# Designing a minibinder against ammonia monooxygenase

How can a small protein cover a surface that mixes greasy side chains, charged groups and the exposed backbone of a β-strand? Burying nonpolar atoms is generally favorable, but polar groups that lose their water need new partners. Our target, bacterial ammonia monooxygenase, poses this problem to a 77-residue binder. All structures and binding outcomes here come from computation, not from experiment.

Target sequence: MAALGSKLRTAEGGYLLFWCPGCDGAHMVGVGEGSGPRWGYNGNPVAPTFTPSVLVRGSMPITDEEHAVIMAGGSVVTAPLVCHSFVAGGRIQFLGDCTHALAGQTVDLPDFETA

Starting binder: RKKKKGEDFLVLPVLVGGHWFALLYDENNGFVIYEPEDSGDEPKEVLKEALKKLEEKKEKSKKEKEMILMIKNLLKQ

Folding the sequences together gives this model.
């Protein structure tokens, strides 16, 4: 993973990563050519725009204990995660269907590694 | 040292119903599915196709084996 300005990172396979403050973690978008989904990117790492939208679905983070149960072949009930956003001009607009606390809000994209 | 989501992850691209999806499994025990817009496809169908592709592989990495177990857990929900 290599830096692309303060807000983005690059990864092999044509991926760009940004930090989602709603999920408190990295999200990725494919750009350019290749297998997998591909987004439009405005080429501006200071004020990135990705099109059309970024829809992320999955499970809320699990504990190390829960992960170990799954790795041993057991079952863990997980909470759904939905993060649906538009990233434009270096800002992230969360739609109302997000399962996290920033649903319906628009904020600046944070720096990718701020710690 | 604090681990951060996205620092060590596996990405599996999957094609379902003419739509591309990216399944991401990261070191922090996170599993997510990415798409550019709501296709209307059920996440269960994407998970089934991903499981099929992973199980068909003759040789699997540790992360691929873990991803199989994560998908199976989600399909039990």
């Amino acid at each position: 993973m290599a830096a692309l300005g303060s807000k983005l990172r690059t990864a092999e396979g044509g991926y760009l990563l940004f930090w989602c403050p709603g999920c408190d973690g990295a999200h990725m978008v494919g750009v350019g050519e290749g297998s997998g989904p591909r987004w439009g990117y405005n080429g501006n790492p200071v004020a990135p725009t990705f099109t059309p939208s970024v829809l992320v679905r999955g499970s809320m983070p699990i504990t190390d204990e829960e992960h170990a149960v799954i790795m041993a072949g057991g079952s863990v009930v997980t909470a759904p995660l939905v993060c649906h956003s538009f990233v434009a001009g270096g800002r992230i607009q969360f739609l109302g269907d997000c399962t996290h606390a920033l649903a319906g809000q628009t904020v600046d994209l944070p720096d990718f590694e701020t710690a | 040292r604090k681990k951060k989501k996205g620092e060590d992850f596996l990405v599996l691209p999957v094609l379902v119903g003419g739509h591309w999806f990216a399944l991401l499994y990261d070191e922090n025990n996170g599993f997510v599915i990415y798409e550019p817009e709501d296709s209307g496809d059920e996440p269960k169908e994407v998970l089934k196709e991903a499981l099929k592709k992973l199980e068909e592989k003759k040789e699997k990495s540790k992360k691929e084996k873990e991803m199989i177990l994560m998908i199976k857990n989600l399909l039990k929900q």

The binder's third strand pairs with the target strand carrying L55 and R57. Its first two strands lie against target M28 and the S35–P37 loop, and its second helix meets target I70 and M71. Each mutant is compared with the parent sequence, the best design so far, which changes only when a mutant improves on it.

## The second helix and the loop after the paired strand

The first mutant combines E7N, L69R and M70Q. In the parent sequence, loop residue E7 grazes target M1, while on the second helix L69 rests on target M71, and M70 lies against target I62, I70 and M71. The mutant is predicted to bind worse. N7 and R69 hydrogen-bond to the target backbone, but Q70 loses target I62. Placing polar groups on a hydrophobic patch may cost more than the new bonds repay.

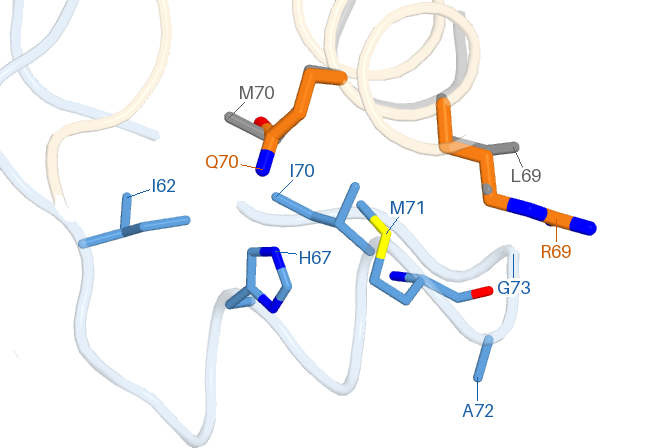
M70Q and L69R near target I62, I70 and M71, with old side chains in gray, new ones in orange and target residues in blue. Only one of the repeated predictions is pictured each time, with dashes for its possible hydrogen bonds; the text goes by what most predictions agree on, which may be fewer bonds.

M70L alone changes the methionine facing target I62, I70 and M71. Predicted affinity is about the same. Leucine keeps target I70 and M71, and binder K5 gains contacts near the target's C-terminus. Reaching target I62 appears dispensable, at least when the side chain stays nonpolar.

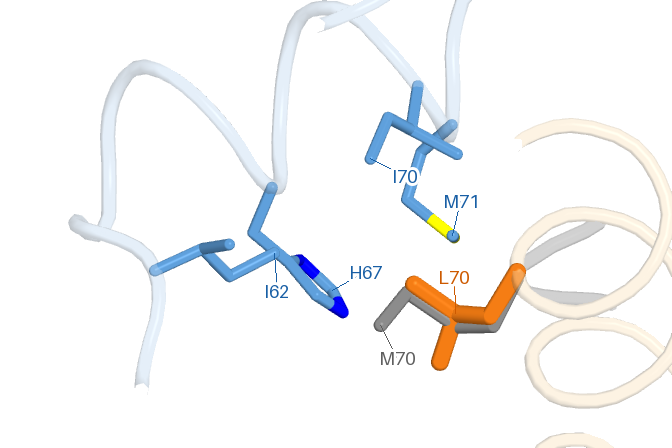
M70L beside target I62, H67, I70 and M71.

P36M alters the loop just after the third strand, where proline touches target P37, W39 and P52 and bonds through its backbone to target S53. This mutant is predicted to bind better and becomes the parent sequence. Methionine preserves those contacts and adds target R38. Its longer, flexible side chain probably fills this largely nonpolar site more completely.

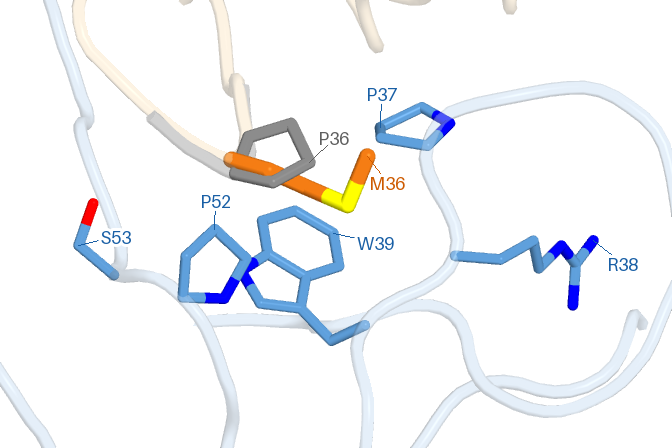
P36M among target P37, R38, W39, P52 and S53.

## Around target S59 and the end of the second helix

L74E replaces a helix leucine that only brushes target T78. Predicted binding is essentially unchanged, so leucine stays. The glutamate hydrogen-bonds to target S59 and T78, but these bonds may merely repay the cost of taking water away from a carboxylate.

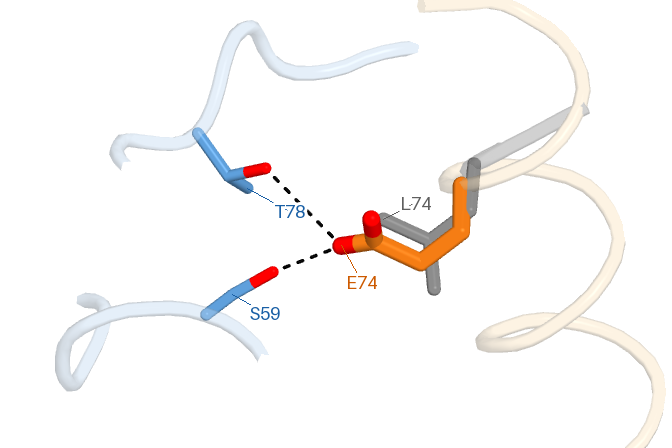
L74E with target S59 and T78.

Farther along the helix, K76T shortens a lysine that, in this parent sequence, skims target G73, G74 and S75. Predicted affinity holds level. Threonine makes only glancing contact with target S75, which suggests that neither side chain contributes much.

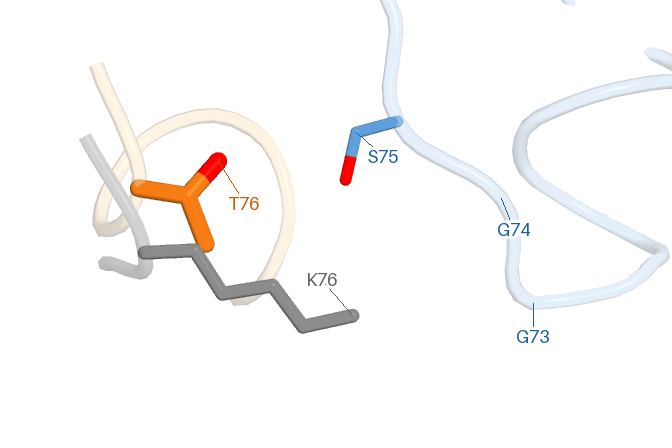
K76T near target G73, G74 and S75.

F31L changes a third-strand residue whose backbone pairs with that of target S59. The mutant is predicted to bind about as well. L31 loses that bond and sits loosely by target G58 and S59. Elsewhere, binder F9 and V11 gain contact with target L17 and Y15, possibly compensating.

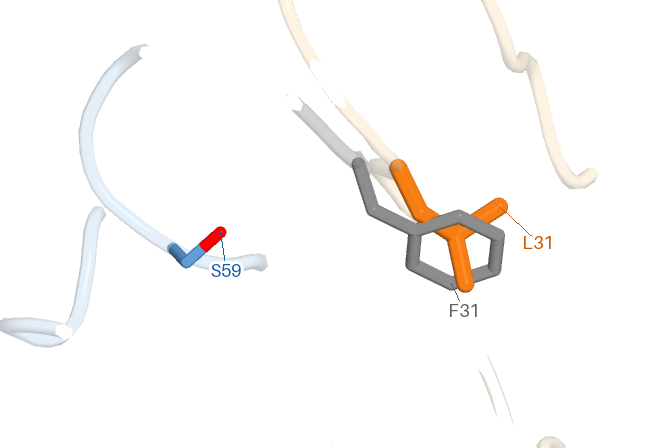
F31L next to target S59.

The next mutant joins E27Y, V32R and L74E. Loop residue E27 scarcely reaches target H67, V32 on the third strand contacts target V56, and L74 brushes target T78. Predicted affinity is higher, and all three substitutions are carried forward.

Y27 lies against target H67 and hydrogen-bonds to target D64. R32 keeps target V56, adds target L81 and bonds to the backbone of target S59, illustrating how arginine offers both a nonpolar stem and a polar tip. E74 again bonds to target S59 and T78. Since L74E alone is neutral, the gain likely involves Y27, R32 or cooperation among the three.

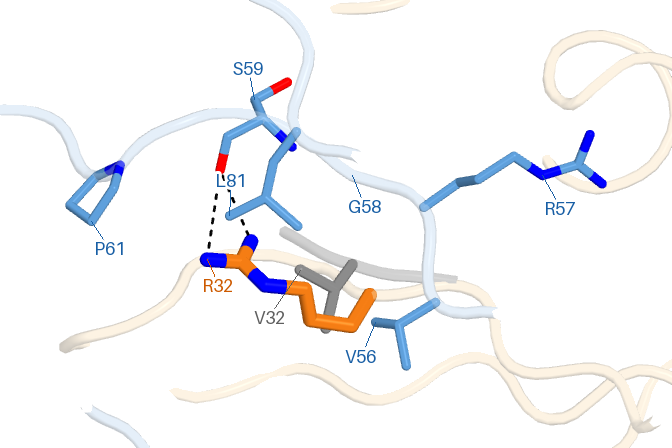
V32R with target V56, S59 and L81.

## The sheet face and its flanking contacts

On the second strand, L24K replaces a leucine resting on target M28. The mutant is predicted to bind better, and K24 enters the parent sequence. Lysine still contacts target M28, while binder Y34 shifts its hydrogen bond from the backbone of target M28 to that of A26. Lysine may preserve the packing while exposing its charge to water, but the contacts do not clearly explain the gain.

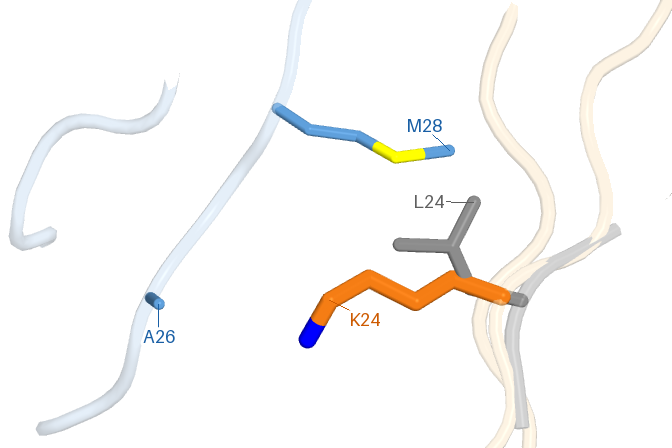
L24K beside target A26 and M28.

Now consider D38M, M70H and Q77V together. Loop residue D38 touches target L55 and forms a salt bridge with target R57, M70 covers target I62, I70 and M71, and the terminal Q77 bonds to the backbone of target V76 and T78. Predicted affinity is lower. M38 keeps target L55 but cannot form the salt bridge, H70 exchanges target I62 and M71 for H67, and V77 has no lasting contact. The lost charge pair and reduced hydrophobic cover are both plausible causes.

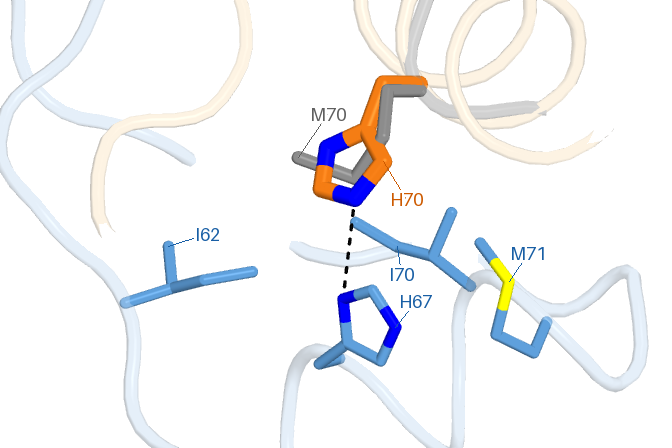
M70H with target I62, H67, I70 and M71.

Another mutant carries F21L, E66R and L69I. F21 on the second strand grazes target G36 and P37, and helix residues E66 and L69 both lean on target M71. It is predicted to bind worse. The new side chains keep these contacts, but binder Y27 loses its bond to target D64, and binder M70 and N73 lose their packing against target I62 and V76. The substitutions may disturb how their neighbors sit, though none can be singled out.

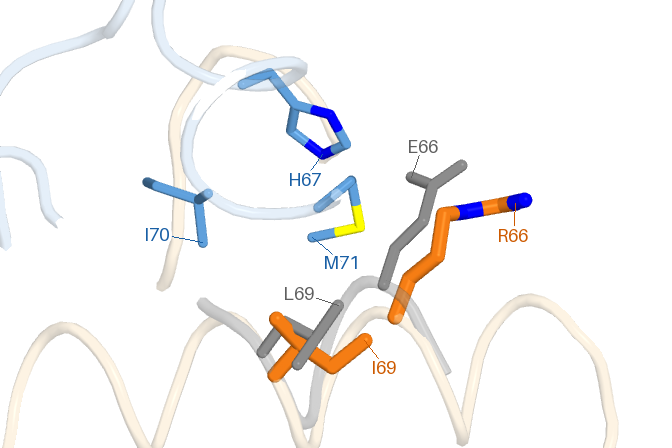
L69I and E66R facing target H67, I70 and M71.

## The ends of the binder chain

Q77V by itself removes the glutamine that bonds to the backbone of target V76 and T78. Predicted affinity is about the same, although valine finds no stable partner. Hydrogen bonds at a mobile chain end are probably worth little. This points to D38M, M70H or both as the likelier burden in the earlier mutant containing Q77V.

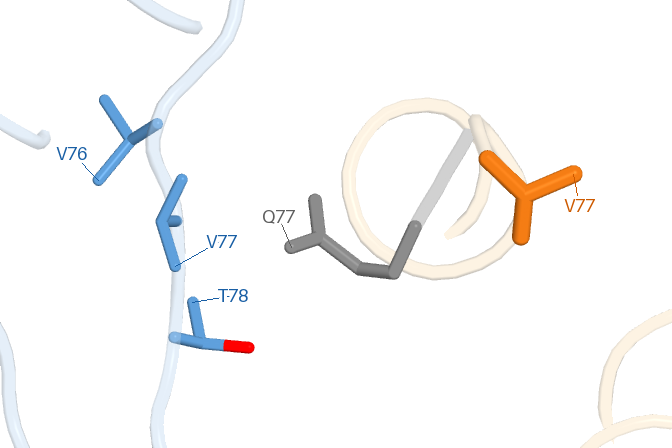
Q77V near target V76, V77 and T78.

Near the other end, E7Q neutralizes a glutamate with no persistent target contact in this parent sequence. Predicted binding shows no real change. Q7 touches target M1, but a terminal residue may be too flexible to provide an anchor.

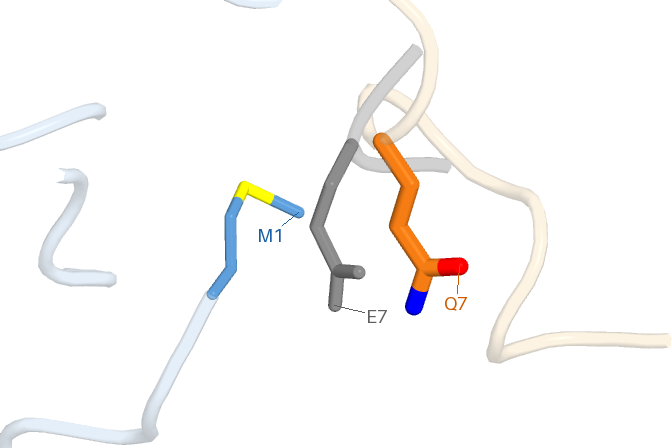
E7Q beside target M1.

## The paired strand and its surroundings

E35W changes a third-strand glutamate that lies against target L55 and pairs with its backbone. The mutant is predicted to bind worse. Tryptophan keeps both interactions and adds contact with target R57, yet binder K5 loses target W19 and A115, and binder Y34 loses its bond to target A26. The bulky ring may shift the binder, and it also removes a negative charge near the target's arginine.

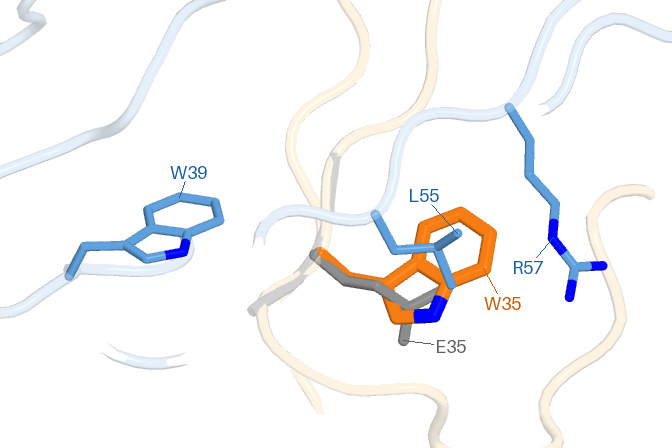
E35W with target W39, L55 and R57.

In the first helix, P43I replaces a proline that rests against target R57. Predicted affinity stays level. Isoleucine makes the same contact, so either nonpolar residue seems adequate. Binder K5 again loses target W19 and A115, suggesting that this loss alone does not explain the E35W result.

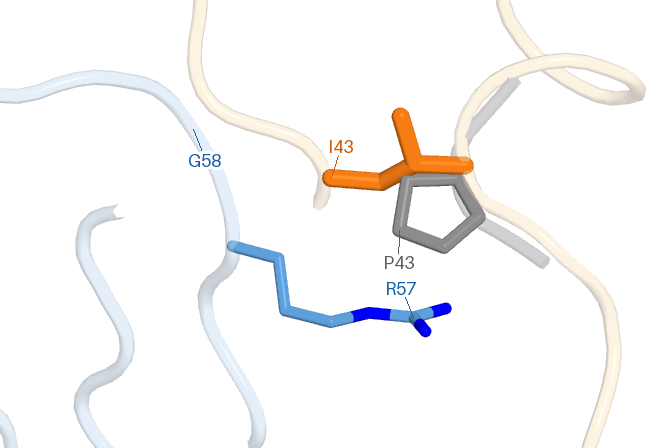
P43I near target R57 and G58.

F21R, A22I and K76A come as a set. On the second strand, F21 skims target G36 and P37 and A22 touches target P37, while K76 now hydrogen-bonds to target S75. The mutant is predicted to bind much like the parent sequence. I22 additionally reaches target Y15, M28, V29 and W39, but A76 loses its partner and binder M36 loses target R38. Gains and losses may cancel.

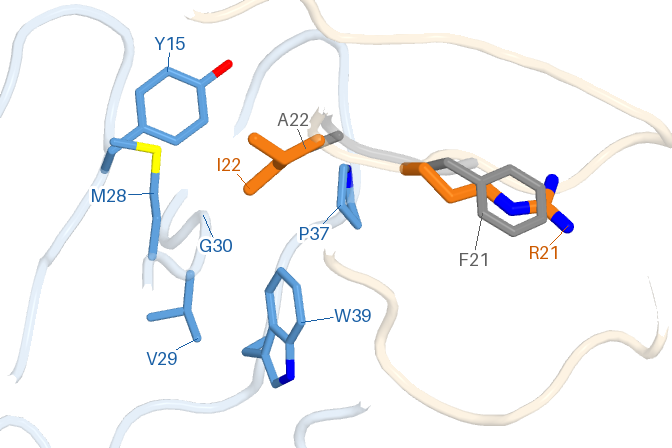
A22I and F21R with target Y15, M28, V29, P37 and W39.

The next combination is I33D, E35V and Q77W. I33 and E35 pair with the backbone of target R57 and L55, and Q77 bonds to that of target V76 and T78. Predicted affinity is far lower. Both strand positions stay paired, and D33 even forms a salt bridge with target R57, but W77 makes no lasting contact and binder M36 loses its backbone pairing with target S53. Aspartate is a poor strand former, and together with valine at 35 it may distort this segment.

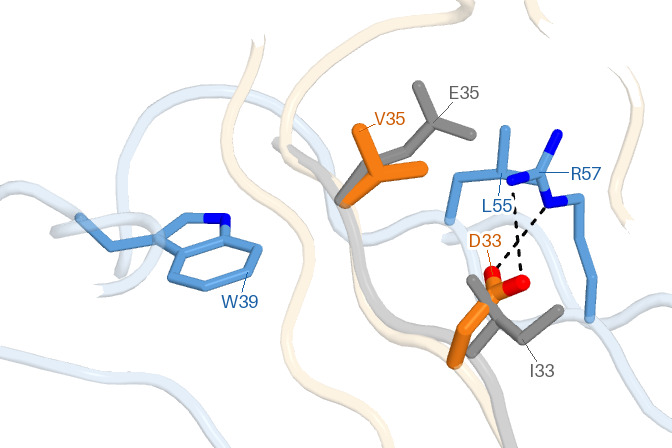
E35V and I33D alongside target W39, L55 and R57.

F9I, E35D and E74M affect separate regions. Loop residue F9 lies on target L17, E35 sits against target L55, and E74 bonds to target S59 and T78. This mutant is predicted to bind far worse. D35 gains a salt bridge with target R57, but binder P43 loses contact with that arginine, I9 hardly reaches target L17, and M74 gives up the hydrogen bonds. Any of these losses could contribute, and a negative charge at 35 is evidently not enough to offset them.

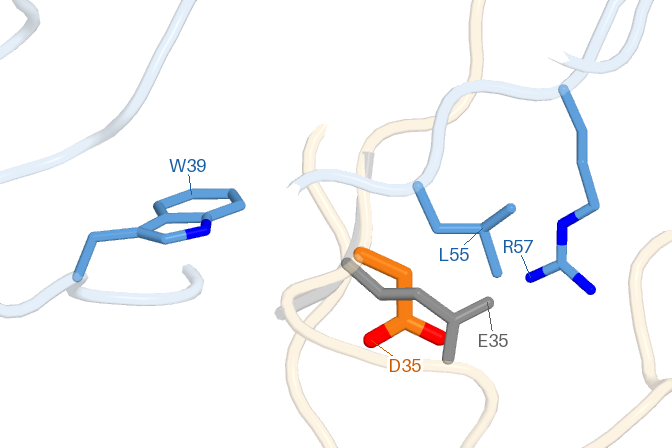
E35D with target W39, L55 and R57.

## Target M28 and the S35–P37 loop

W20Q, K24M and M70A alter both sheet and helix. W20 on the second strand spans target S35, G36 and P37, K24 touches target M28, and M70 covers target I62, I70 and M71. Predicted affinity is lower. M24 keeps its contact, but Q20 loses target S35 and A70 only grazes target I70 and M71. Shrinking two large nonpolar side chains is a likely cost, although removing the lysine may matter too.

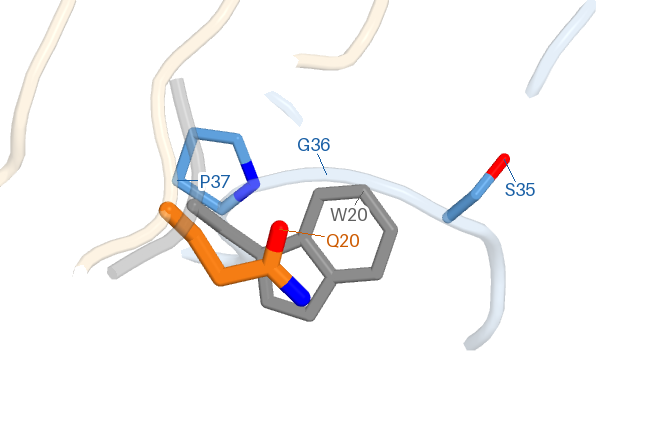
W20Q against target S35, G36 and P37.

P13T, K24R and F31L change one residue on each strand, where the parent sequence touches target S35, M28 and G58, respectively. Predicted affinity is about the same. T13 hydrogen-bonds to target S35 and R24 to the backbone of target A26. However, binder Y34 loses its own bond to A26, L31 sits loosely, and binder R32 loses target L81. The mutant seems to exchange interactions of similar worth.

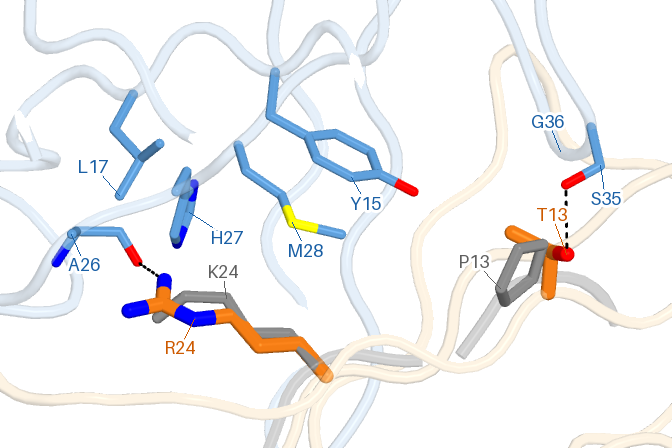
P13T and K24R near target A26, M28, S35 and G36.

## What this target wants from a binder

The best design overall carries L24K, E27Y, V32R, P36M and L74E, and it is predicted to bind far better than the starting binder.

Final binder: RKKKKGEDFLVLPVLVGGHWFALKYDYNNGFRIYEMEDSGDEPKEVLKEALKKLEEKKEKSKKEKEMILMIKNELKQ

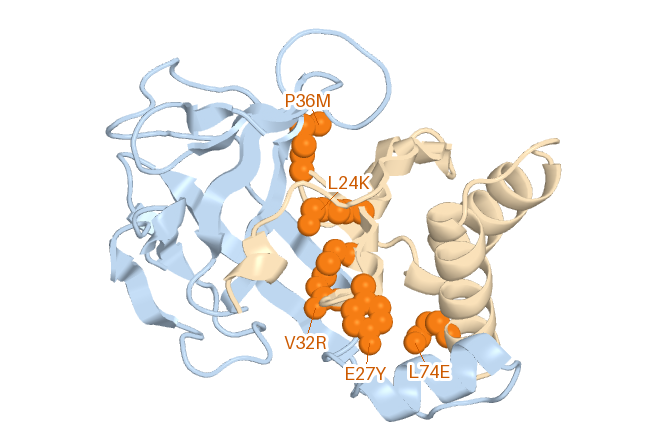
The final complex, with the target in pale blue, the binder in pale orange and side chains that differ from the start as orange spheres.

The predictions favor a binder whose backbone at positions 33, 35 and 36 pairs with target R57, L55 and S53, with Y34 lying across target H27, M28 and V56. The clearest side-chain preferences are a long, flexible nonpolar residue at 36 and lysine over leucine at 24. Tyrosine at 27, arginine at 32 and glutamate at 74 are favored as a group, combining packing with hydrogen bonds to target D64, S59 and T78.

They also favor keeping glutamate at 35 and a sizeable hydrophobic residue, methionine or leucine, at 70 against target I70 and M71. Retaining the binder's aromatic F9 and W20, nonpolar L69 and acidic D38 looks prudent, though that evidence comes from combined substitutions. Binder positions 7, 31, 43, 76 and 77 tolerate the single substitutions tried.

The changes to avoid are tryptophan at 35 and, less certainly, shorter residues at 35, aspartate at 33, and polar or very small residues at 70. An added hydrogen bond or salt bridge does not reliably raise predicted affinity, so weigh each against the packing and backbone pairing lost around it.